# Side-chain swaps in a minibinder against an Anaeromyxobacter methyltransferase

The binder covered a surface near the C-terminus of Anaeromyxobacter methylated-DNA--protein-cysteine methyltransferase: an alanine-rich helix face, flanked by an arginine-bearing loop and the chain's tail. All structures and binding effects here came from computer prediction rather than laboratory testing.

Target sequence: MSARLRYRSPVGILTVEASDEGVFGLSFGDRGPSRPGPSARARGHLDAAARALDDYFAGRPPSLPPLVLQGSAFQRRVWEALLAIPWGETRTYGEVAEALGAAGGARAVGGANHENPVAILVPCHRVVQARGRLGGYGGGVEVKRWLLAHEAAHGPVLRPA

Starting binder: MTDEELFEKYKKELKEIFKENGVSEDSEIYQLGFLALERAYKSGQPAKLARIEKIFERIFKDD

The predicted pose of the binder on its target:
């Protein structure tokens, strides 16, 4: 039995799920009441995720809990590449594909991006379409807009030299 | 162009983006856009102004 946390956020209720190994789910919407799960380790991962989300919505790049990203080898490569996209920046699907050595694989990256199991903390909202287009998002376009606007308006300030 | 002139330029451009997309001045996203520009300007990061404008232009281009 997994542990679950209901998190209230500026973009609505988020549901976080963890096992003893780490956080394996973060999704938009209410999937039921919080439950502590079978062990202190799973509860600890939910607490760390809540702190990461607190930081994120306060405008601070989060320190991530351990993540368990369940998927194909290709999907996991895509999700790991997403973690490298800095706060307040975006990449196109094609740019992500190229970084993985899969030039011409933008559609496949898009599919993997859509299947991201841990929204926000694995920042799939930072991947956009070419030619200045936003692209779709599992939490809805309005949430994607908000997350990108939030990151543009808050976060690390580069100090003058 | 001075940093202040750049700041005024990008504020005008952002207003046009919001106007073209029917975004109310009362909306949170309108306020976030101007907050982003102001923070970049006040922190001595005028190079970020263009990047911020591009982000806000993009977030209204639906697929």
């Amino acid at each position: 039995m997994s542990a679950r946390l209901r998190y209230r956020s500026p973009v609505g209720i988020l549901t976080v799920e963890a096992s003893d190994e780490g956080v394996f789910g973060l999704s938009f919407g209410d999937r039921g009441p919080s439950r502590p799960g079978p062990s202190a380790r799973a509860r600890g991962h939910l607490d760390a995720a809540a702190r990461a989300l607190d930081d994120y919505f306060a405008g601070r790049p989060p320190s991530l809990p351990p993540l368990v990203l369940q998927g194909s080898a290709f999907q996991r490569r895509v999700w790991e590449a997403l973690l490298a996209i800095p706060w307040g920046e975006t990449r196109t699907y094609g740019e992500v594909a190229e970084a993985l050595g899969a030039a011409g694989g933008a559609r496949a990256v898009g599919g993997a991006n859509h299947e991201n199991p841990v929204a926000i903390l694995v920042p799939c909202h930072r991947v956009v379409q070419a030619r200045g287009r936003l692209g779709g998002y599992g939490g809805g376009v309005e949430v994607k807009r908000w997350l990108l606007a939030h990151e543009a308006a808050h976060g690390p300030v580069l100090r003058p030299a | 162009m001075t940093d202040e002139e750049l700041f005024e330029k990008y504020k005008k451009e952002l207003k046009e983006i919001f106007k073209e997309n029917g975004v109310s001045e009362d909306s949170e996203i309108y306020q976030l856009g101007f907050l982003a520009l102001e923070r970049a300007y006040k922190s001595g990061q005028p190079a970020k102004l263009a990047r911020i404008e591009k982000i806000f232009e993009r977030i209204f281009k639906d697929d």

The binder had 63 residues, so any higher residue number belongs to the target. Each round was compared with the parent, meaning the best design up to that point.

## Round 1: Leu35Lys

Leu35, in the binder's second helix, rested against target Ala153 and His154. The lysine variant was expected to bind more tightly and became the parent. Lys35 kept the Ala153 contact and hydrogen bonded to His154, suggesting that this spot suited a greasy stem with a polar tip. Elsewhere, binder Arg58 traded its bond to Thr90 for bonds to the Gln129 and Arg133 backbone.

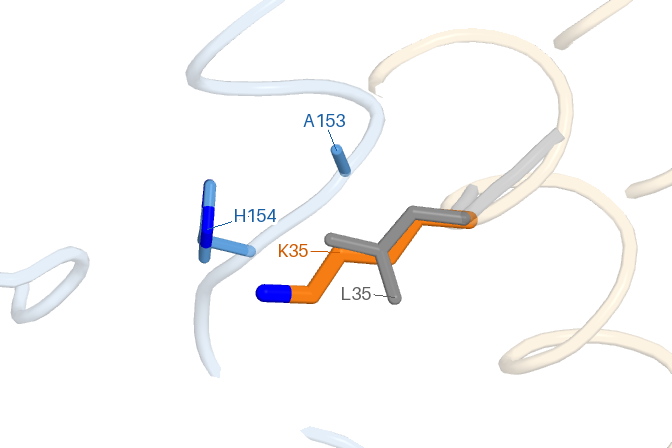
Leu35Lys beside Ala153 and His154, with the old side chain gray, the new one orange and target residues blue. Here and below, any dashes link polar atoms that lie close in one sampled model; the text counts only contacts that most of the models share.

## Round 2: Leu32Trp

Leu32, also in the second helix, lay on target Ala149 and Ala153. Predicted affinity came out far behind the parent's, and the variant had no reliable docked position. The indole was probably too bulky for such closely packed helices.

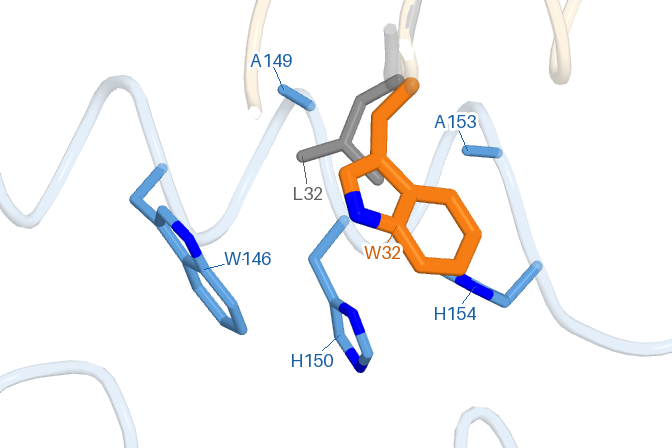
Leu32Trp, overlaid on the parent's pose, near target Trp146, Ala149 and Ala153.

## Round 3: Ile55Leu

Ile55, in the third helix, only grazed target Gly88, Leu148 and Ala152. Modelled binding went up, and the swap was kept. Leu55 settled against Leu148, while binder Ile59 picked up Leu134. Branching farther from the backbone may have improved the hydrophobic fit.

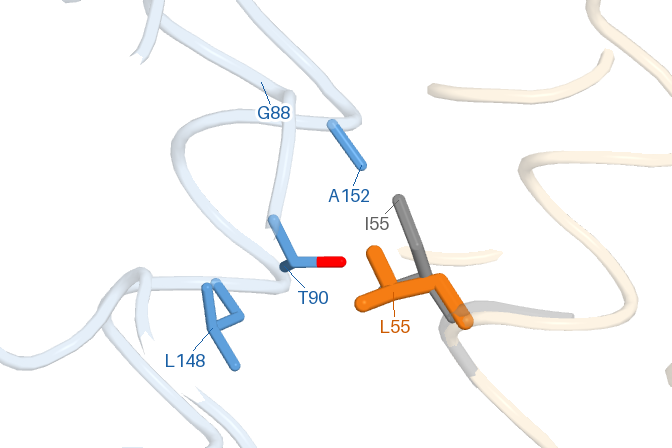
Ile55Leu with target Gly88, Thr90, Leu148 and Ala152.

## Round 4: Gln45Phe

Gln45, in a binder loop, brushed target Val157 and Leu158. With phenylalanine in place, the binder was predicted to hold about as well, so the parent stayed. The ring reached Pro160, but this peripheral contact apparently added little.

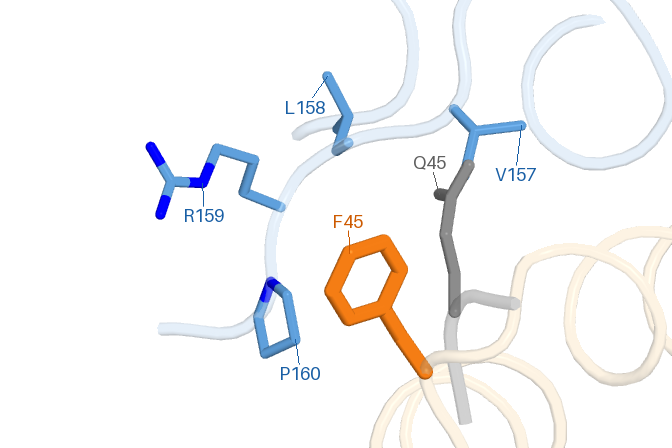
Gln45Phe beside target Val157, Leu158, Arg159 and Pro160.

## Round 5: Leu32Ile/Phe60Tyr

Leu32 sat against target Ala149, His150 and Ala153, and third-helix Phe60 against Arg145. This pair was expected to bind far more weakly, and no convincing complex emerged. Isoleucine's branching or tyrosine's hydroxyl could have disturbed the packing; the round could not separate them.

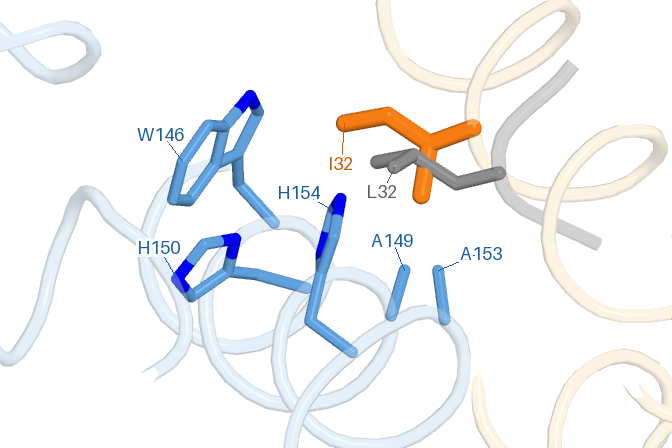
Leu32Ile with target Ala149, His150 and Ala153.

## Round 6: Leu32Asn

Leu32 still covered Ala149, His150 and Ala153. With asparagine, computed affinity fell far behind, again without a dependable pose. Burying an amide against alanine methyl groups likely cost it water with no hydrogen bonds in return.

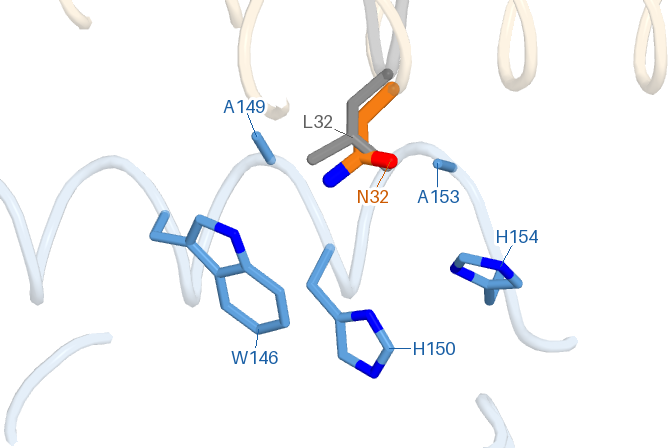
Leu32Asn facing target Ala149, His150 and Ala153.

## Round 7: Lys61Asn

Lys61, in the binder's tail, leaned on target Arg133. Predicted binding rose, making this the new parent. Asn61 touched Gly132 and Arg133, hydrogen bonded to the Gly132 backbone, and paired its own backbone with that of Leu134. Binder Asp62 also reached Val141. A short, neutral side chain probably suited this positively charged loop better than lysine.

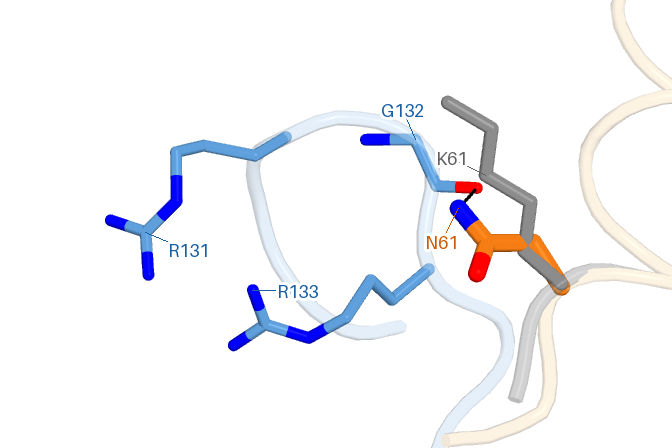
Lys61Asn alongside target Arg131, Gly132 and Arg133.

## Round 8: Arg58Glu

Arg58, in the third helix, lay along target Val128, Gly132 and Arg133 and bonded to the Gln129 and Arg133 backbone. With glutamate, the binder was modelled as binding worse, and the swap was dropped. Glu58 touched only Gly132, and the Leu55 contact with Leu148 disappeared. Despite the nearby target arginines, a negative charge apparently could not replace a donor to backbone carbonyls.

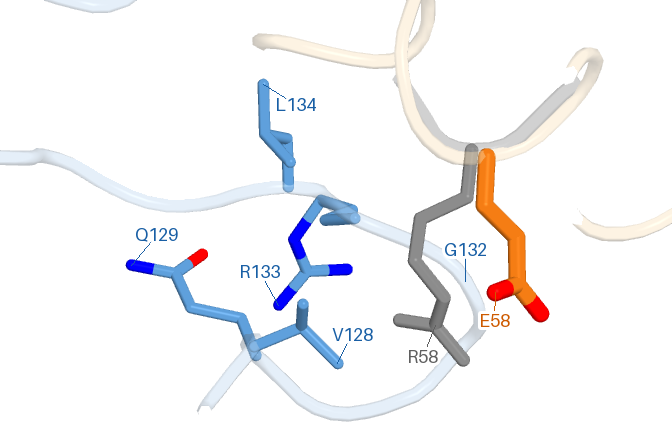
Arg58Glu with target Val128, Gln129, Gly132 and Arg133.

## Round 9: Glu28Asp

Glu28, in the second helix, touched and hydrogen bonded to target Trp146. The aspartate variant was expected to bind about as tightly and was not adopted. It lost the packing but retained the bond, so either acid seemed adequate. New contacts from binder Arg39 and Lys48 to the target's tail brought no clear benefit.

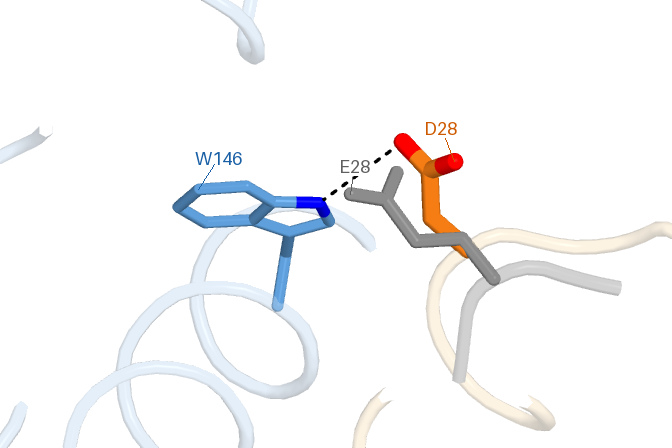
Glu28Asp next to target Trp146.

## Round 10: Leu32Val/Phe56Tyr

Leu32 contacted target Trp146, Ala149, His150 and Ala153, while third-helix Phe56 also met Ala149. Predicted affinity came out far behind, with no trustworthy placement. Valine is a poor helix former and tyrosine could have buried a hydroxyl, but neither swap was tested alone.

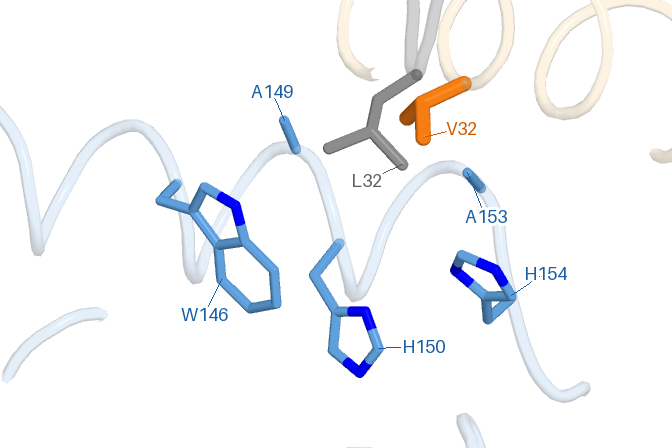
Leu32Val near target Trp146, Ala149, His150 and Ala153.

## Round 11: Leu55Trp

Leu55 nestled against target Leu148. Computed binding dropped sharply, and the variant could not be docked with confidence. A space that accepted isoleucine and favored leucine probably had no room for an indole.

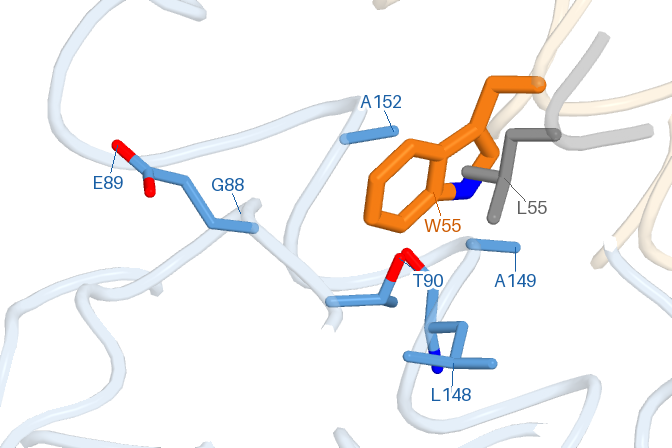
Leu55Trp among target Gly88, Thr90, Leu148 and Ala152.

## Round 12: Glu28Asp/Ile59Leu

Glu28 engaged target Trp146. Third-helix Ile59 touched Leu134, Arg145 and Leu148, and its backbone bonded to Arg145. With both swaps, the binder was predicted to bind better, and both were carried forward.

Asp28 preserved the Trp146 interactions, while Leu59 kept Arg145 and Leu148 but let go of Leu134. Binder Arg39 exchanged a backbone bond at Ala153 for one at Pro156, Lys48 engaged Leu158, and Leu55 lost Leu148. Since Glu28Asp alone had been neutral, the gain pointed to Ile59Leu or the combination, though the contacts did not clearly explain it.

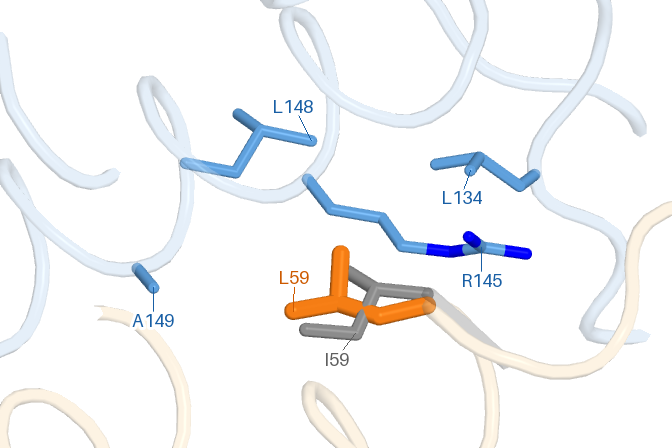
Ile59Leu with target Leu134, Arg145, Leu148 and Ala149.

## Round 13: Leu32Ala

Leu32 spanned target Trp146, Ala149, His150 and Ala153. The alanine variant was expected to bind about equally, leaving the parent unchanged. Ala32 touched only Ala149, so leucine's broad coverage looked dispensable. Avoiding excess bulk, polarity and perhaps branching near the backbone seemed to matter more.

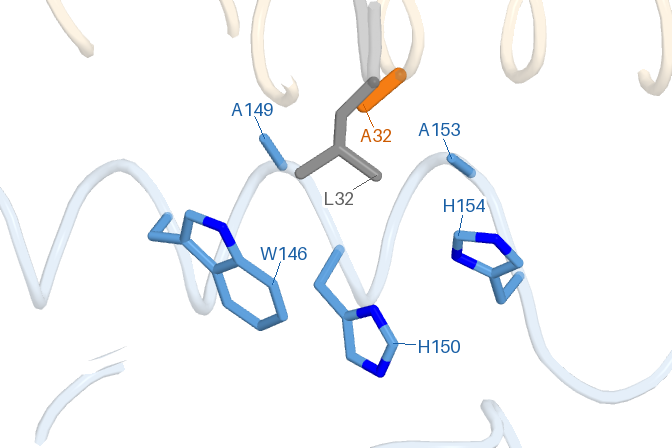
Leu32Ala opposite target Trp146, Ala149, His150 and Ala153.

## Round 14: Asp63Gln

Asp63, the binder's last residue, scarcely reached target Arg133. Modelled affinity came out even, and aspartate stayed. Gln63 was just as detached, consistent with a loose chain end.

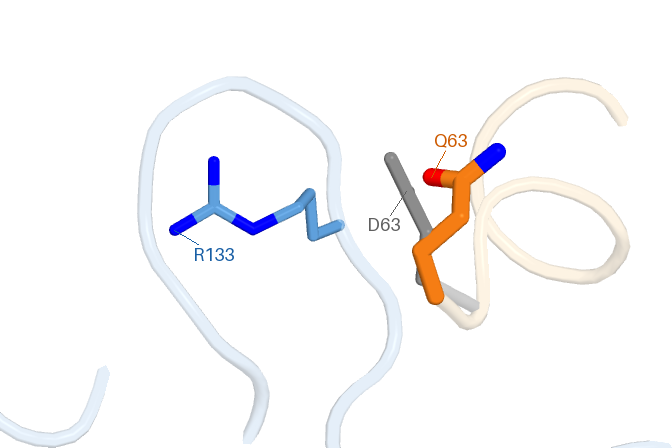
Asp63Gln near target Arg133.

## Round 15: Lys48Met

Lys48, in the third helix, touched target Leu158 and bonded to its backbone. Predicted binding stayed put, and the swap was not kept. Met48 made no lasting target contact, while Arg39 regained its bond to Ala153. The lysine's interaction was perhaps minor or easily offset.

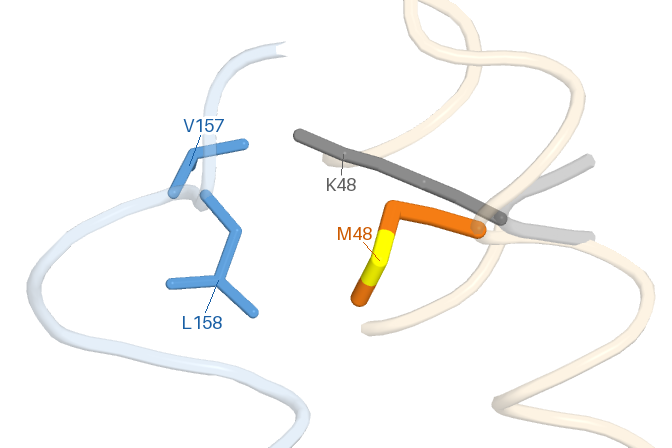
Lys48Met beside target Val157 and Leu158.

## Round 16: Arg39Asp/Asn61Ser

Second-helix Arg39 lay against target Ala153 and His154 and bonded to the backbone of Ala152, His154, Gly155 and Pro156. Asn61 held the Gly132–Leu134 stretch. With both replaced, the binder was modelled as binding far worse.

Ser61 still bonded to the Gly132 and Leu134 backbone, but Asp39 merely skimmed Ala153, and Lys35 lost its bond to His154. The arginine was the likelier loss, since free carbonyls at a helix's C-terminal end welcome positive donors and repel acids, though its swap was not isolated.

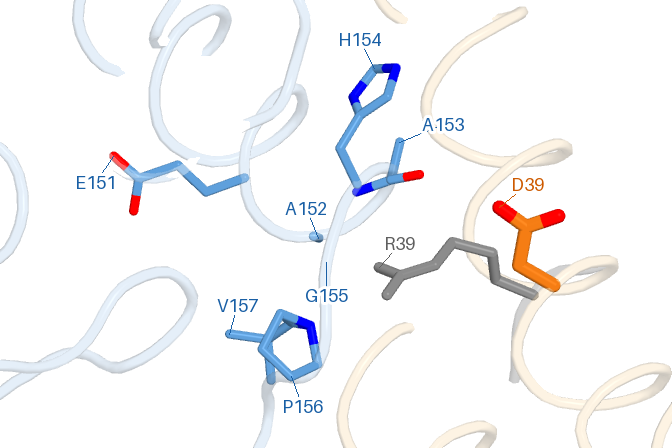
Arg39Asp with target Ala152, Ala153, His154, Gly155 and Pro156.

## Round 17: Arg58Trp

Arg58 stretched over target Val128 and Gly132–Leu134, bonding to the Gln129 and Arg133 backbone. The tryptophan variant was expected to bind far more weakly. Trp58 touched Thr90, Val128, Gly132 and Arg133 and bonded to the Gly132 backbone, but the arginine's bonds vanished, as did Asn61's backbone pairing with Leu134. Like glutamate, the ring apparently could not reproduce arginine's flexible reach and hydrogen bonding.

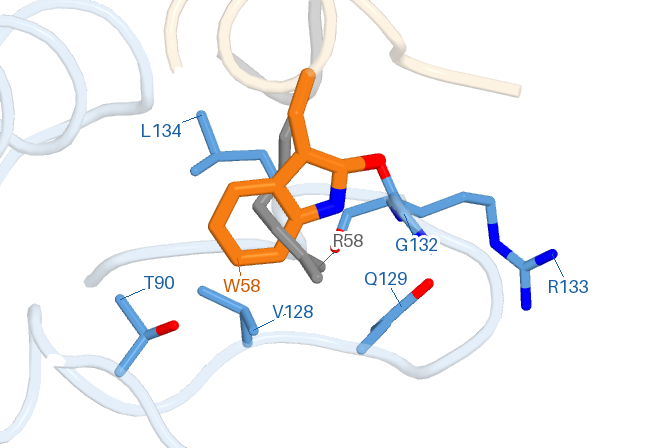
Arg58Trp against target Thr90, Val128, Gly132 and Arg133.

## Round 18: Ile29Val/Asn61Ser

Second-helix Ile29 rested on target Arg145, and Asn61 gripped Gly132–Leu134. Computed affinity came out level, so the parent stood. Val29 only grazed Trp146 and Ala149, while Ser61 bonded to the Gly132 and Leu134 backbone. Serine thus appeared tolerable, adding to the suspicion against Arg39Asp in round 16.

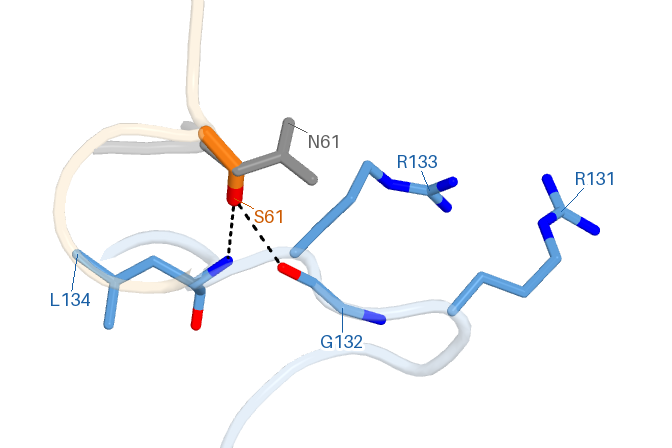
Asn61Ser with target Arg131, Gly132, Arg133 and Leu134.

## The resulting binder

The best design came from round 12 and carried Glu28Asp/Leu35Lys/Ile55Leu/Ile59Leu/Lys61Asn. It was predicted to bind far better than the start, with a confidently modelled interface.

Final binder: MTDEELFEKYKKELKEIFKENGVSEDSDIYQLGFKALERAYKSGQPAKLARIEKLFERLFNDD

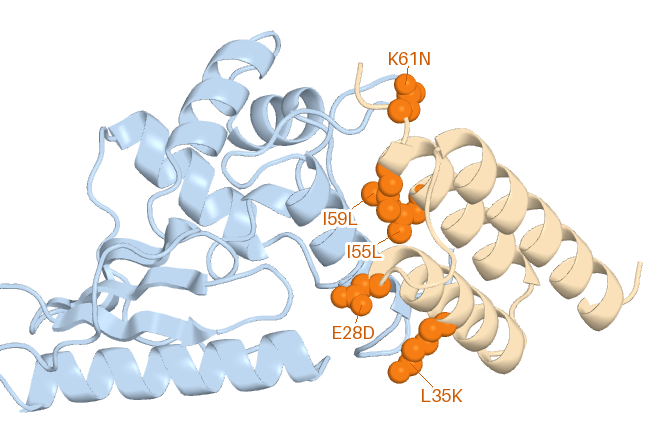
The final complex, with the target pale blue, the binder pale orange and side chains changed from the start as orange spheres.

## What this target wants

Against the target helix, the predictions favored compact nonpolar side chains: leucine or alanine at binder position 32, and leucines at 55 and 59 near Leu148. Phe56 and Phe60 completed this patch, and their tyrosine replacements were never tested alone.

Around it, the predictions favored hydrogen bonding: Arg58 and a short polar residue at 61 for the Gln129–Leu134 loop, Lys35 for His154, and probably Arg39 for the helix end. Either acid at 28 served Trp146, and Asp62, never varied, formed a salt bridge with Arg145. Positions 45, 48 and 63 appeared forgiving.

The models argued against tryptophan at 32, 55 or 58, asparagine at 32, and an acid at 58 or, less certainly, 39. Isoleucine and valine at 32 remained suspect, having appeared only alongside other swaps.